User: My target is a GGDEF domain-containing protein from Bacteria division TA06, possibly just one domain of it, and I have a 73-residue minibinder.

Target sequence: MNQGLHTAVVRRRLNEEVLRAERYGHFLSVLVLHVMNGDSESAGFVGAFSILRSVMRGDIRRTDHLQETRSGVLFFILPETPEEGALVVARRMQEHVGPYRVSGSGREASCQLQSRALITSYPVDGSSGDELLDNVDVLGSLVRHHGEEEIYIYSECGDAGSPR

Starting design: SRSPQVRQYLRSAAFLLEYFLEQARDDPELKREMLAFFERFVAEAESGDPKVVFEAFKRFARAYRRLKRRLRR

This is the structural model for those sequences.
Amino acid sequence: MNQGLHTAVVRRRLNEEVLRAERYGHFLSVLVLHVMNGDSESAGFVGAFSILRSVMRGDIRRTDHLQETRSGVLFFILPETPEEGALVVARRMQEHVGPYRVSGSGREASCQLQSRALITSYPVDGSSGDELLDNVDVLGSLVRHHGEEEIYIYSECGDAGSPR
Amino acid sequence: SRSPQVRQYLRSAAFLLEYFLEQARDDPELKREMLAFFERFVAEAESGDPKVVFEAFKRFARAYRRLKRRLRR
Repeated sequence: MNQGLHTAVVRRRLNEEVLRAERYGHFLSVLVLHVMNGDSESAGFVGAFSILRSVMRGDIRRTDHLQETRSGVLFFILPETPEEGALVVARRMQEHVGPYRVSGSGREASCQLQSRALITSYPVDGSSGDELLDNVDVLGSLVRHHGEEEIYIYSECGDAGSPR
Repeated sequence: SRSPQVRQYLRSAAFLLEYFLEQARDDPELKREMLAFFERFVAEAESGDPKVVFEAFKRFARAYRRLKRRLRR
């Protein structure tokens, strides 16, 4: 059912932004960044993730929206941004994640953090905020079951998770 | 004379087309179908009216999604 990738706050904001995009003929992209390979409840991970969020907030436009929807998950709403622009943003955000290390349970030193990015865009992937959120859920399923890619783009792989 | 918005729509459509043609390189009929939709979009984009071109882009995007499902077969 709900896979925990968005909140009511994100849904409301996204629906508002899609209506604006439709009114003015703008692109809009959703980027969801998963940060992993740490214990999401450890103080070390919580601290690192808090710093990452602050750095990323400073590295997006003032009109962009960033929301932590749960531990390790950052939800970006990128107005006036087509799919290819969201890809650039995703790569830049993932570069911020790469330097961080947290202590791994049962390991000697530390584990480097990893990230996976999910991208879906208006209007190429749908016509409403709810459709884009559904696309995020589809991509989230692909990451859990086939998670070898660093970036998943709905226009490229959105139906790839369908059974044969 | 083209608006920044129309240029952006054209670039985005071209980006989608390039990706599609690479994915469909072994399926000439599917490539032909996608090219036909792209040609239709380009023809509508000649109007230069951002509102008209955006509506045309949305039709192109729907065709893109529909044809993409066939690539997975």

Where does the binder sit?

Reply: Its first and third helices cover a site that includes target residues A21 to F27, E83 and E84, Y122 to G126, and Y154 to G161. All structures and binding effects here, however believable, are computed and have not been measured. Each candidate is compared with the working design, the best so far, which is initially your starting sequence.

User: What does the substitution Y9W do?

Reply: It is predicted to be deleterious. Y9, in the binder's first helix, hydrogen-bonds to the backbone of target G25 and lies against target F27. With tryptophan there is no reliable model of the complex. The larger ring lacks a hydroxyl and may be unable to keep both interactions.

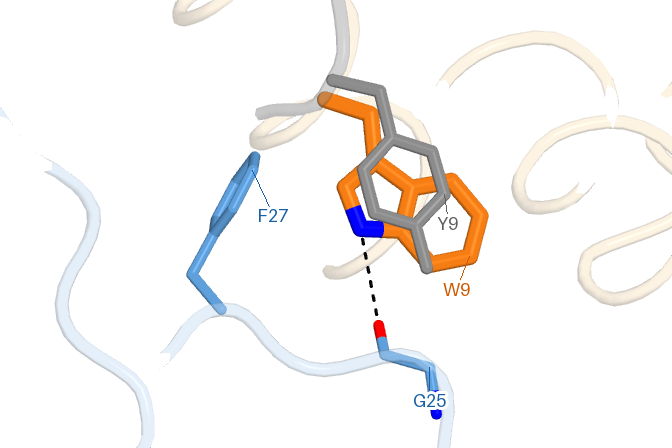
Y9W near target G25 and F27, with the old side chain in gray, the new one in orange and target residues in blue. Dashes in these pictures mark polar contacts in a single prediction; the text counts only contacts that most of the models share.

User: And L16I?

Reply: Predicted affinity falls. L16, also in the first helix, rests on target V124, while the isoleucine candidate has no dependable placement. Isoleucine is just as hydrophobic but branches nearer the backbone, so shape may matter here.

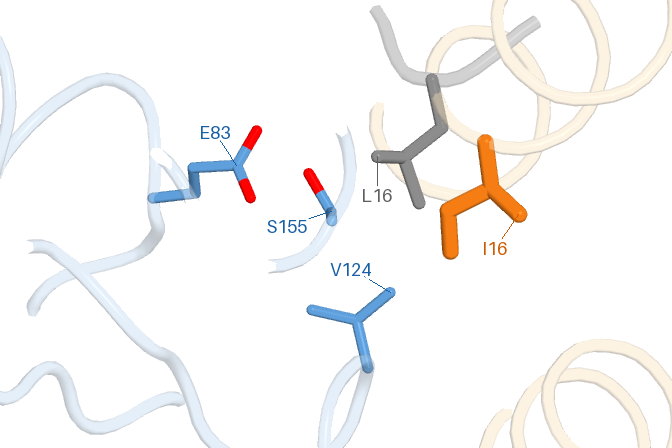
L16I with target E83, V124 and S155.

User: How about R72N?

Reply: This is a poorer predicted binder. R72, in the binder's tail, leans on target A160. Asparagine may be too short to do so, though the resulting pose is too uncertain to tell.

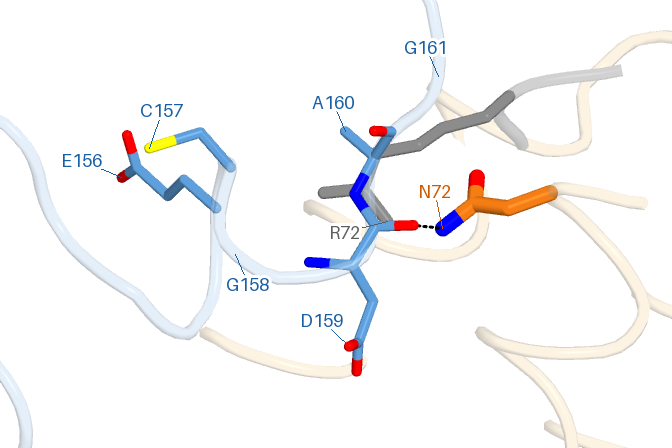
R72N beside target residues E156 to G161.

User: What happens with K68N?

Reply: It ranks worse. From the third helix, K68 touches target S155 and E156 and hydrogen-bonds to the E156 backbone. No trustworthy pose emerges with asparagine, which probably lacks the reach, as well as the positive charge suited to this acidic region.

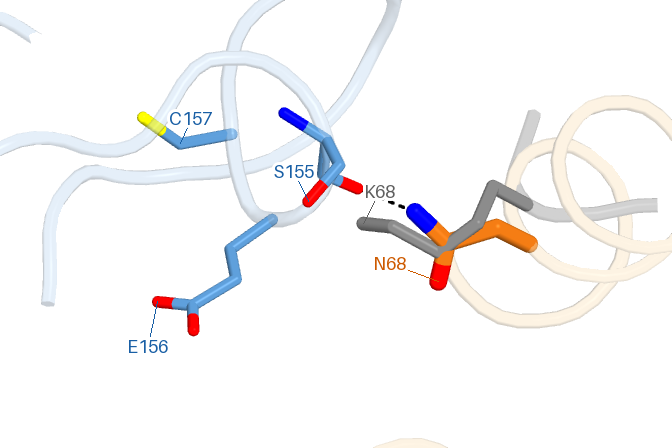
K68N with target S155, E156 and C157.

User: What about Y19Q with A61L?

Reply: The pair is predicted to bind more weakly. Y19, in the first helix, lies against target E156 and hydrogen-bonds to its backbone, while A61, in the third, meets target V124. The candidate cannot be placed with confidence. Losing the ring or crowding the alanine's space could each be responsible.

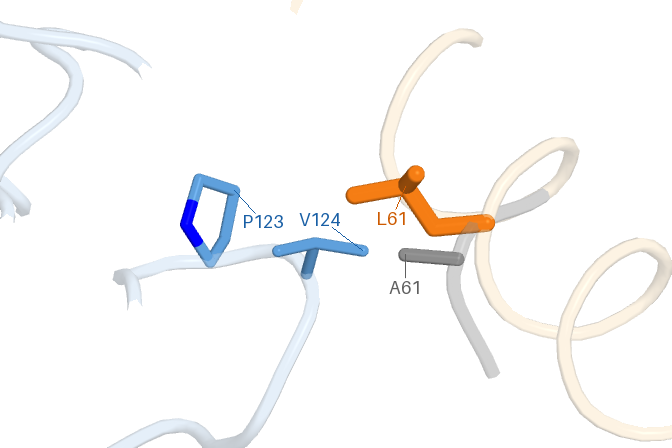
A61L with target P123 and V124.

User: And F57N?

Reply: Predicted affinity drops. F57, in the third helix, sits against target F27 and P123. A polar amide is probably a poor partner for those nonpolar rings, and the binding mode becomes uncertain.

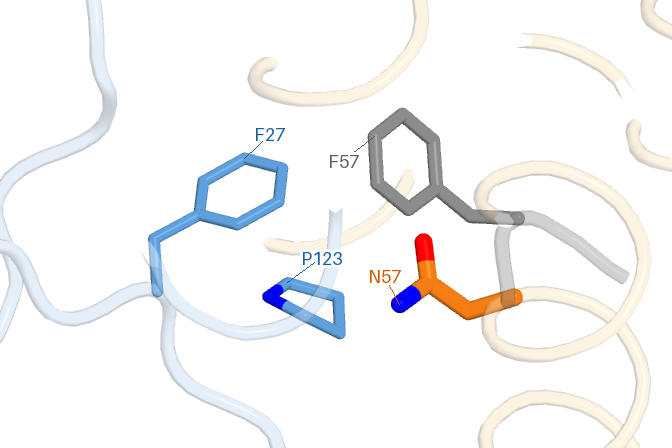
F57N with target F27 and P123.

User: How does R65Y with R72F fare?

Reply: It ranks worse than the working design. R65, in the third helix, hydrogen-bonds to the backbone of target P123 and V124 and touches V124 and D125, while the binder's R72 meets target A160. Aromatic rings are unlikely to reproduce arginine's hydrogen bonding, but with two substitutions and no reliable pose, the cause stays open.

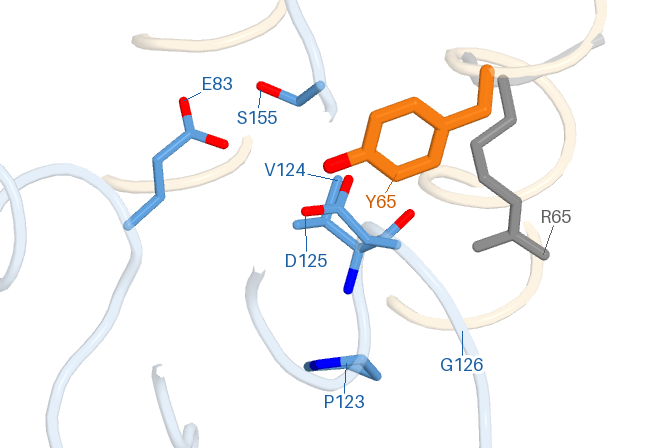
R65Y, overlaid on the earlier pose, near target residues P123 to G126.

User: What does L16A do?

Reply: It is predicted to be deleterious, and the complex is poorly defined. Alanine probably falls short of target V124, which leucine reaches. Together with L16I, this suggests that both the size and the shape of leucine count.

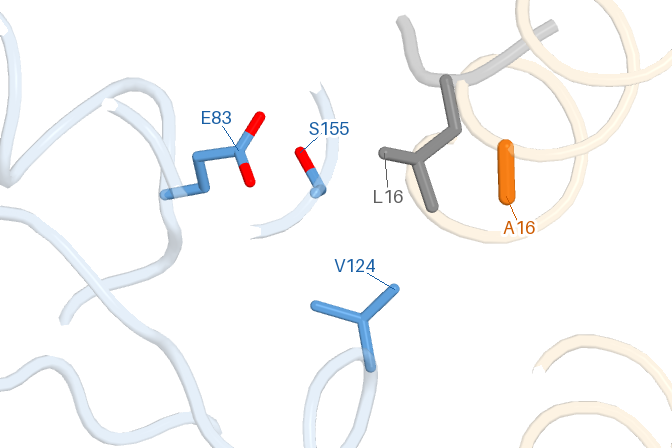
L16A with target E83, V124 and S155.

User: And S12D?

Reply: This candidate is a poorer predicted binder. S12, in the first helix, lies against target F27. Aspartate would put a negative charge by that ring and near target E84, a plausible penalty, although no convincing pose is available to confirm it.

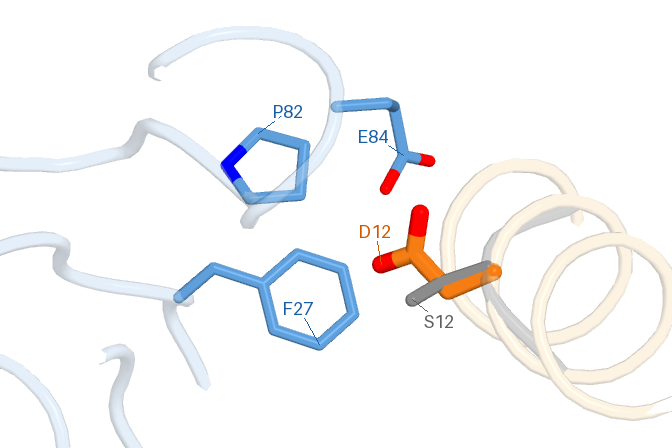
S12D, overlaid on the earlier pose, with target F27, P82 and E84.

User: How about F57L?

Reply: Predicted affinity rises, and this becomes the working design. Leucine keeps phenylalanine's contacts with target F27 and P123. Elsewhere, the binder's K68 gains a hydrogen bond to the target G158 backbone and a contact with A160, but no longer rests on E156, and the binder's Q8 loses touch with target F27. Unlike asparagine, leucine stays hydrophobic, and its smaller size may let the helix settle differently.

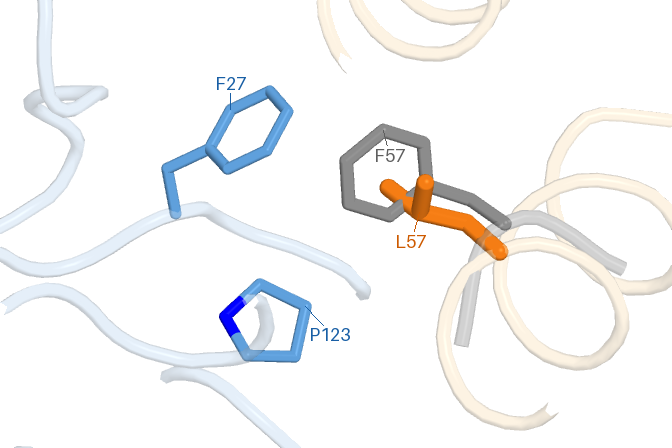
F57L with target F27 and P123.

User: What happens with Y64D?

Reply: It is predicted to bind far more weakly. Y64, in the third helix, hydrogen-bonds to the backbone of target S155. With aspartate the placement is unreliable, perhaps because it is too short for that bond and adds negative charge near target D159.

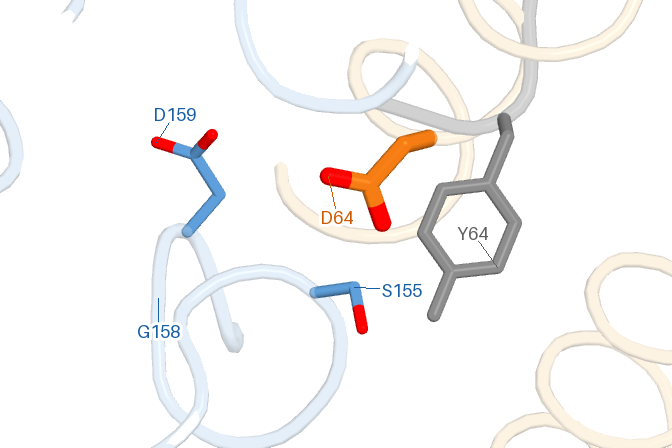
Y64D, overlaid on the earlier pose, with target S155, G158 and D159.

User: And Y19K?

Reply: This is a far better predicted binder, and it is carried forward alongside F57L. Tyrosine's hydrogen bond to the target E156 backbone gives way to salt bridges with target E83 and E156 and a hydrogen bond to S155, while the lysine still lies along E156. Charge complementarity is the likely explanation, something the earlier glutamine could not supply.

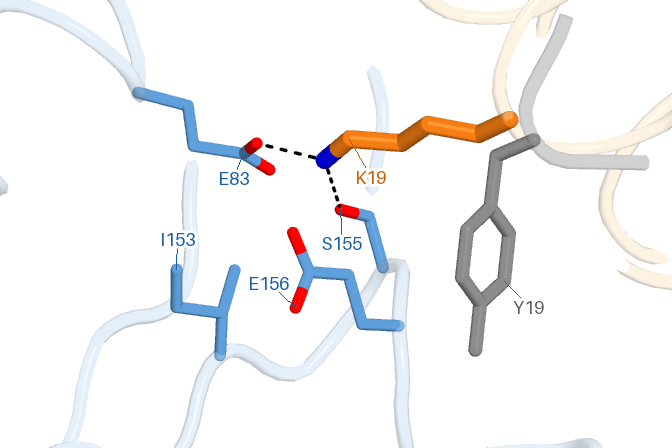
Y19K with target E83, S155 and E156.

User: What does F54W do?

Reply: Predicted affinity falls sharply. F54, in the third helix, nestles against target G25, Y122 and P123. Tryptophan keeps these contacts and adds target H26 and F27, but the binder's L57 loses target P123 and its R69 loses target D159. The bulkier ring may displace the helix, so touching more residues locally need not help.

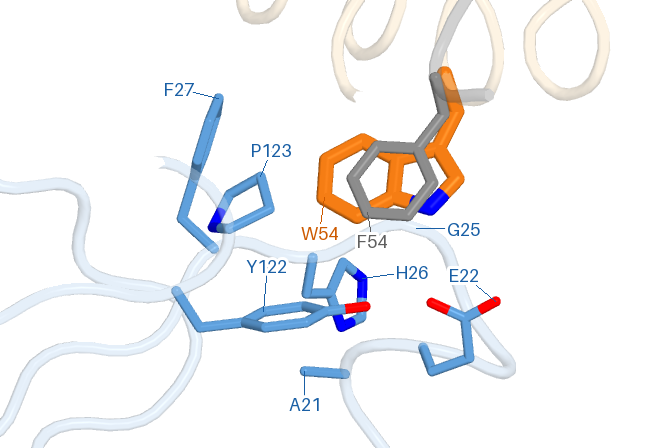
F54W with target G25, H26, F27, Y122 and P123.

User: How about R65E?

Reply: It ranks far worse. Arginine hydrogen-bonds to the backbone of target P123 and V124 and lies against D125. Glutamate cannot donate those bonds and may be repelled by D125, which would account for the absence of a credible pose.

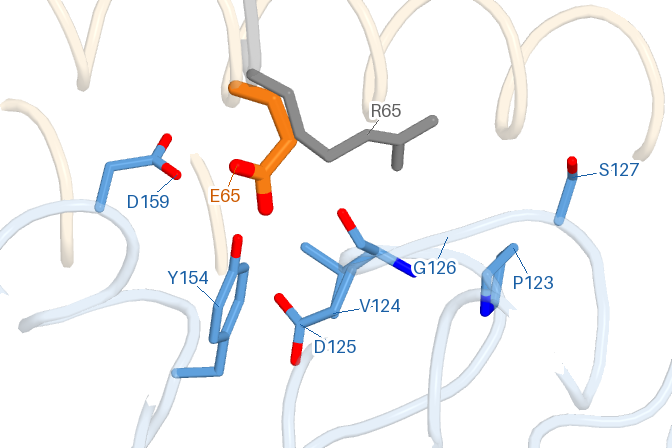
R65E with target P123, V124, D125 and D159.

User: What about A61G with R73Q?

Reply: Together they are predicted to be strongly deleterious. Glycine only grazes target V124, where alanine makes firm contact. At the binder's end, R73 brushes target G161, whereas glutamine has no consistent partner. The binder's L57 also loses target P123, and its R65 loses the hydrogen bond to that residue's backbone. The missing methyl group and glycine's flexibility are plausible causes, but neither substitution is isolated.

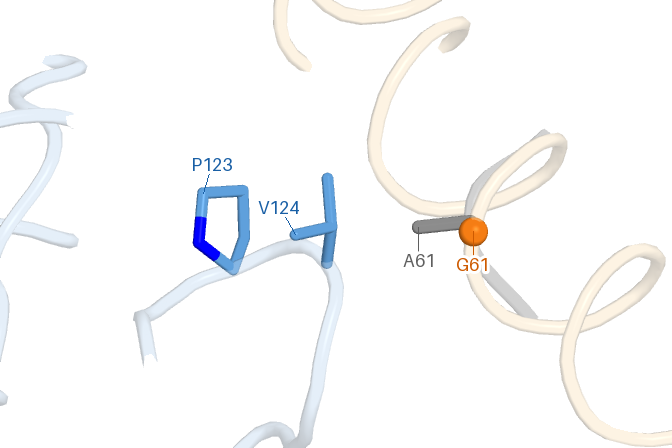
A61G with target P123 and V124.

User: And A61F with R65I?

Reply: This candidate is a much poorer predicted binder, with no well-defined pose. Phenylalanine may crowd target V124 where alanine fits, and isoleucine cannot make arginine's hydrogen bonds to the target P123 and V124 backbone. Either could explain the result.

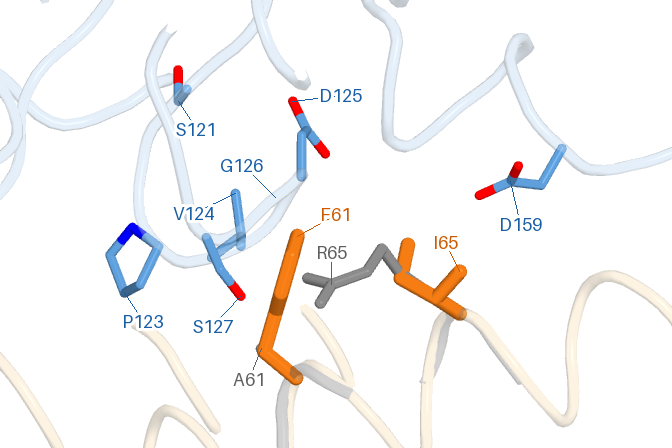
A61F and R65I, overlaid on the earlier pose, near target residues P123 to S127.

User: What does R73H do?

Reply: It is predicted to be about neutral, so the working design stays. A glancing contact with target G161 is exchanged for an equally faint one with P163, suggesting that this terminal side chain contributes little.

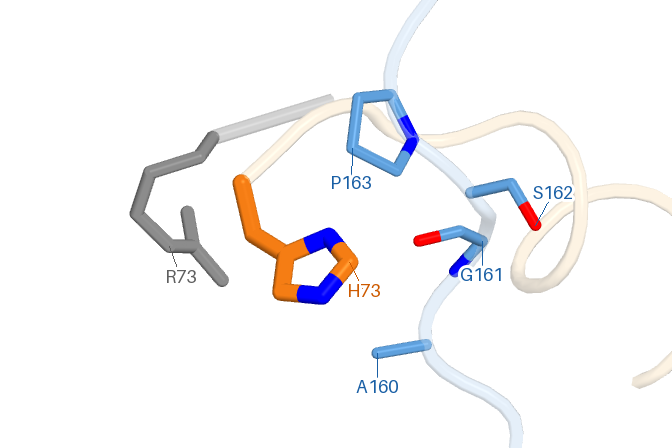
R73H beside target residues A160 to P163.

User: How does F54D fare?

Reply: It is predicted to bind much more weakly and cannot be positioned reliably. Aspartate removes the ring that meets target G25, Y122 and P123, and would place a charge on a largely nonpolar patch near target E22. With F54W, this suggests a need for a hydrophobic group of about phenylalanine's size.

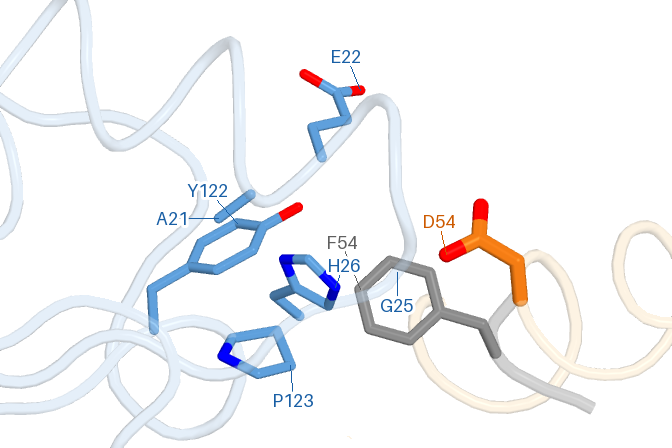
F54D, overlaid on the earlier pose, with target E22, G25, Y122 and P123.

User: And F15S with K51R?

Reply: The pair is predicted to be beneficial, and both are kept. In the first helix, F15 skims target E83 and E84, and serine skims only E84. In the third, K51 has no persistent target contact, whereas arginine hydrogen-bonds to the backbone of target E22 and R23. Those bonds are an appealing explanation, but the gain can only be assigned to the pair.

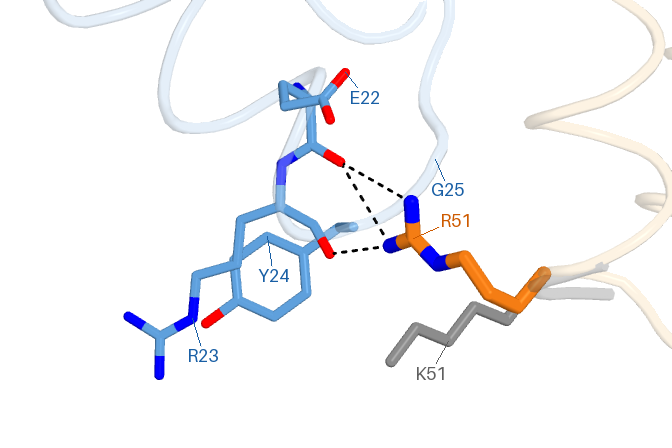
K51R beside target residues E22 to G25.

User: Which design is best overall, and what does this target want?

Reply: The best combines F15S, Y19K, K51R and F57L. It ranks far better than the start, and its predicted interface is confident.

Final design: SRSPQVRQYLRSAASLLEKFLEQARDDPELKREMLAFFERFVAEAESGDPRVVFEALKRFARAYRRLKRRLRR

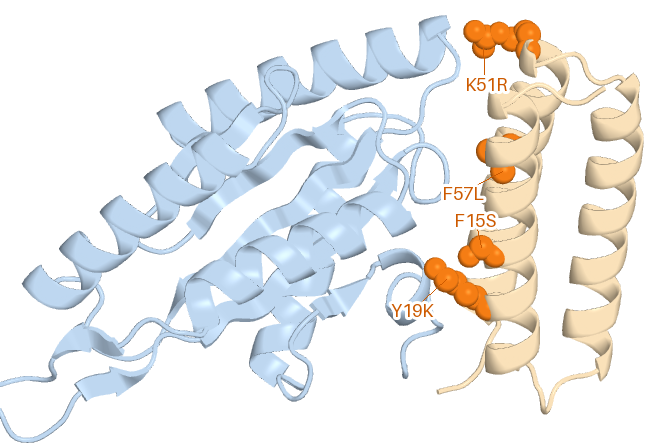
The final complex, with the target in pale blue, the binder in pale orange and side chains that differ from the start as orange spheres.

The predictions favor a closely fitted nonpolar center over target G25, F27, Y122, P123 and V124. On the binder, that means Y9 with its hydroxyl, a small uncharged S12, leucine at 16 and 57, and phenylalanine at 54. A61 is worth keeping too, although it only ever changes alongside another position.

Around that center, they favor long side chains that donate hydrogen bonds or carry positive charge. The binder's K19, the source of the largest predicted gain, pairs with target E83 and E156. Its Y64, R65 and K68 reach the target backbone, as does R51, whose separate contribution is unknown. Arginine is preferred to asparagine at 72, while 73 tolerates histidine.

The predictions argue against acidic residues at binder positions 12, 54, 64 and 65, tryptophan at 9 or 54, isoleucine or alanine at 16, and a short polar side chain at 57 or 68.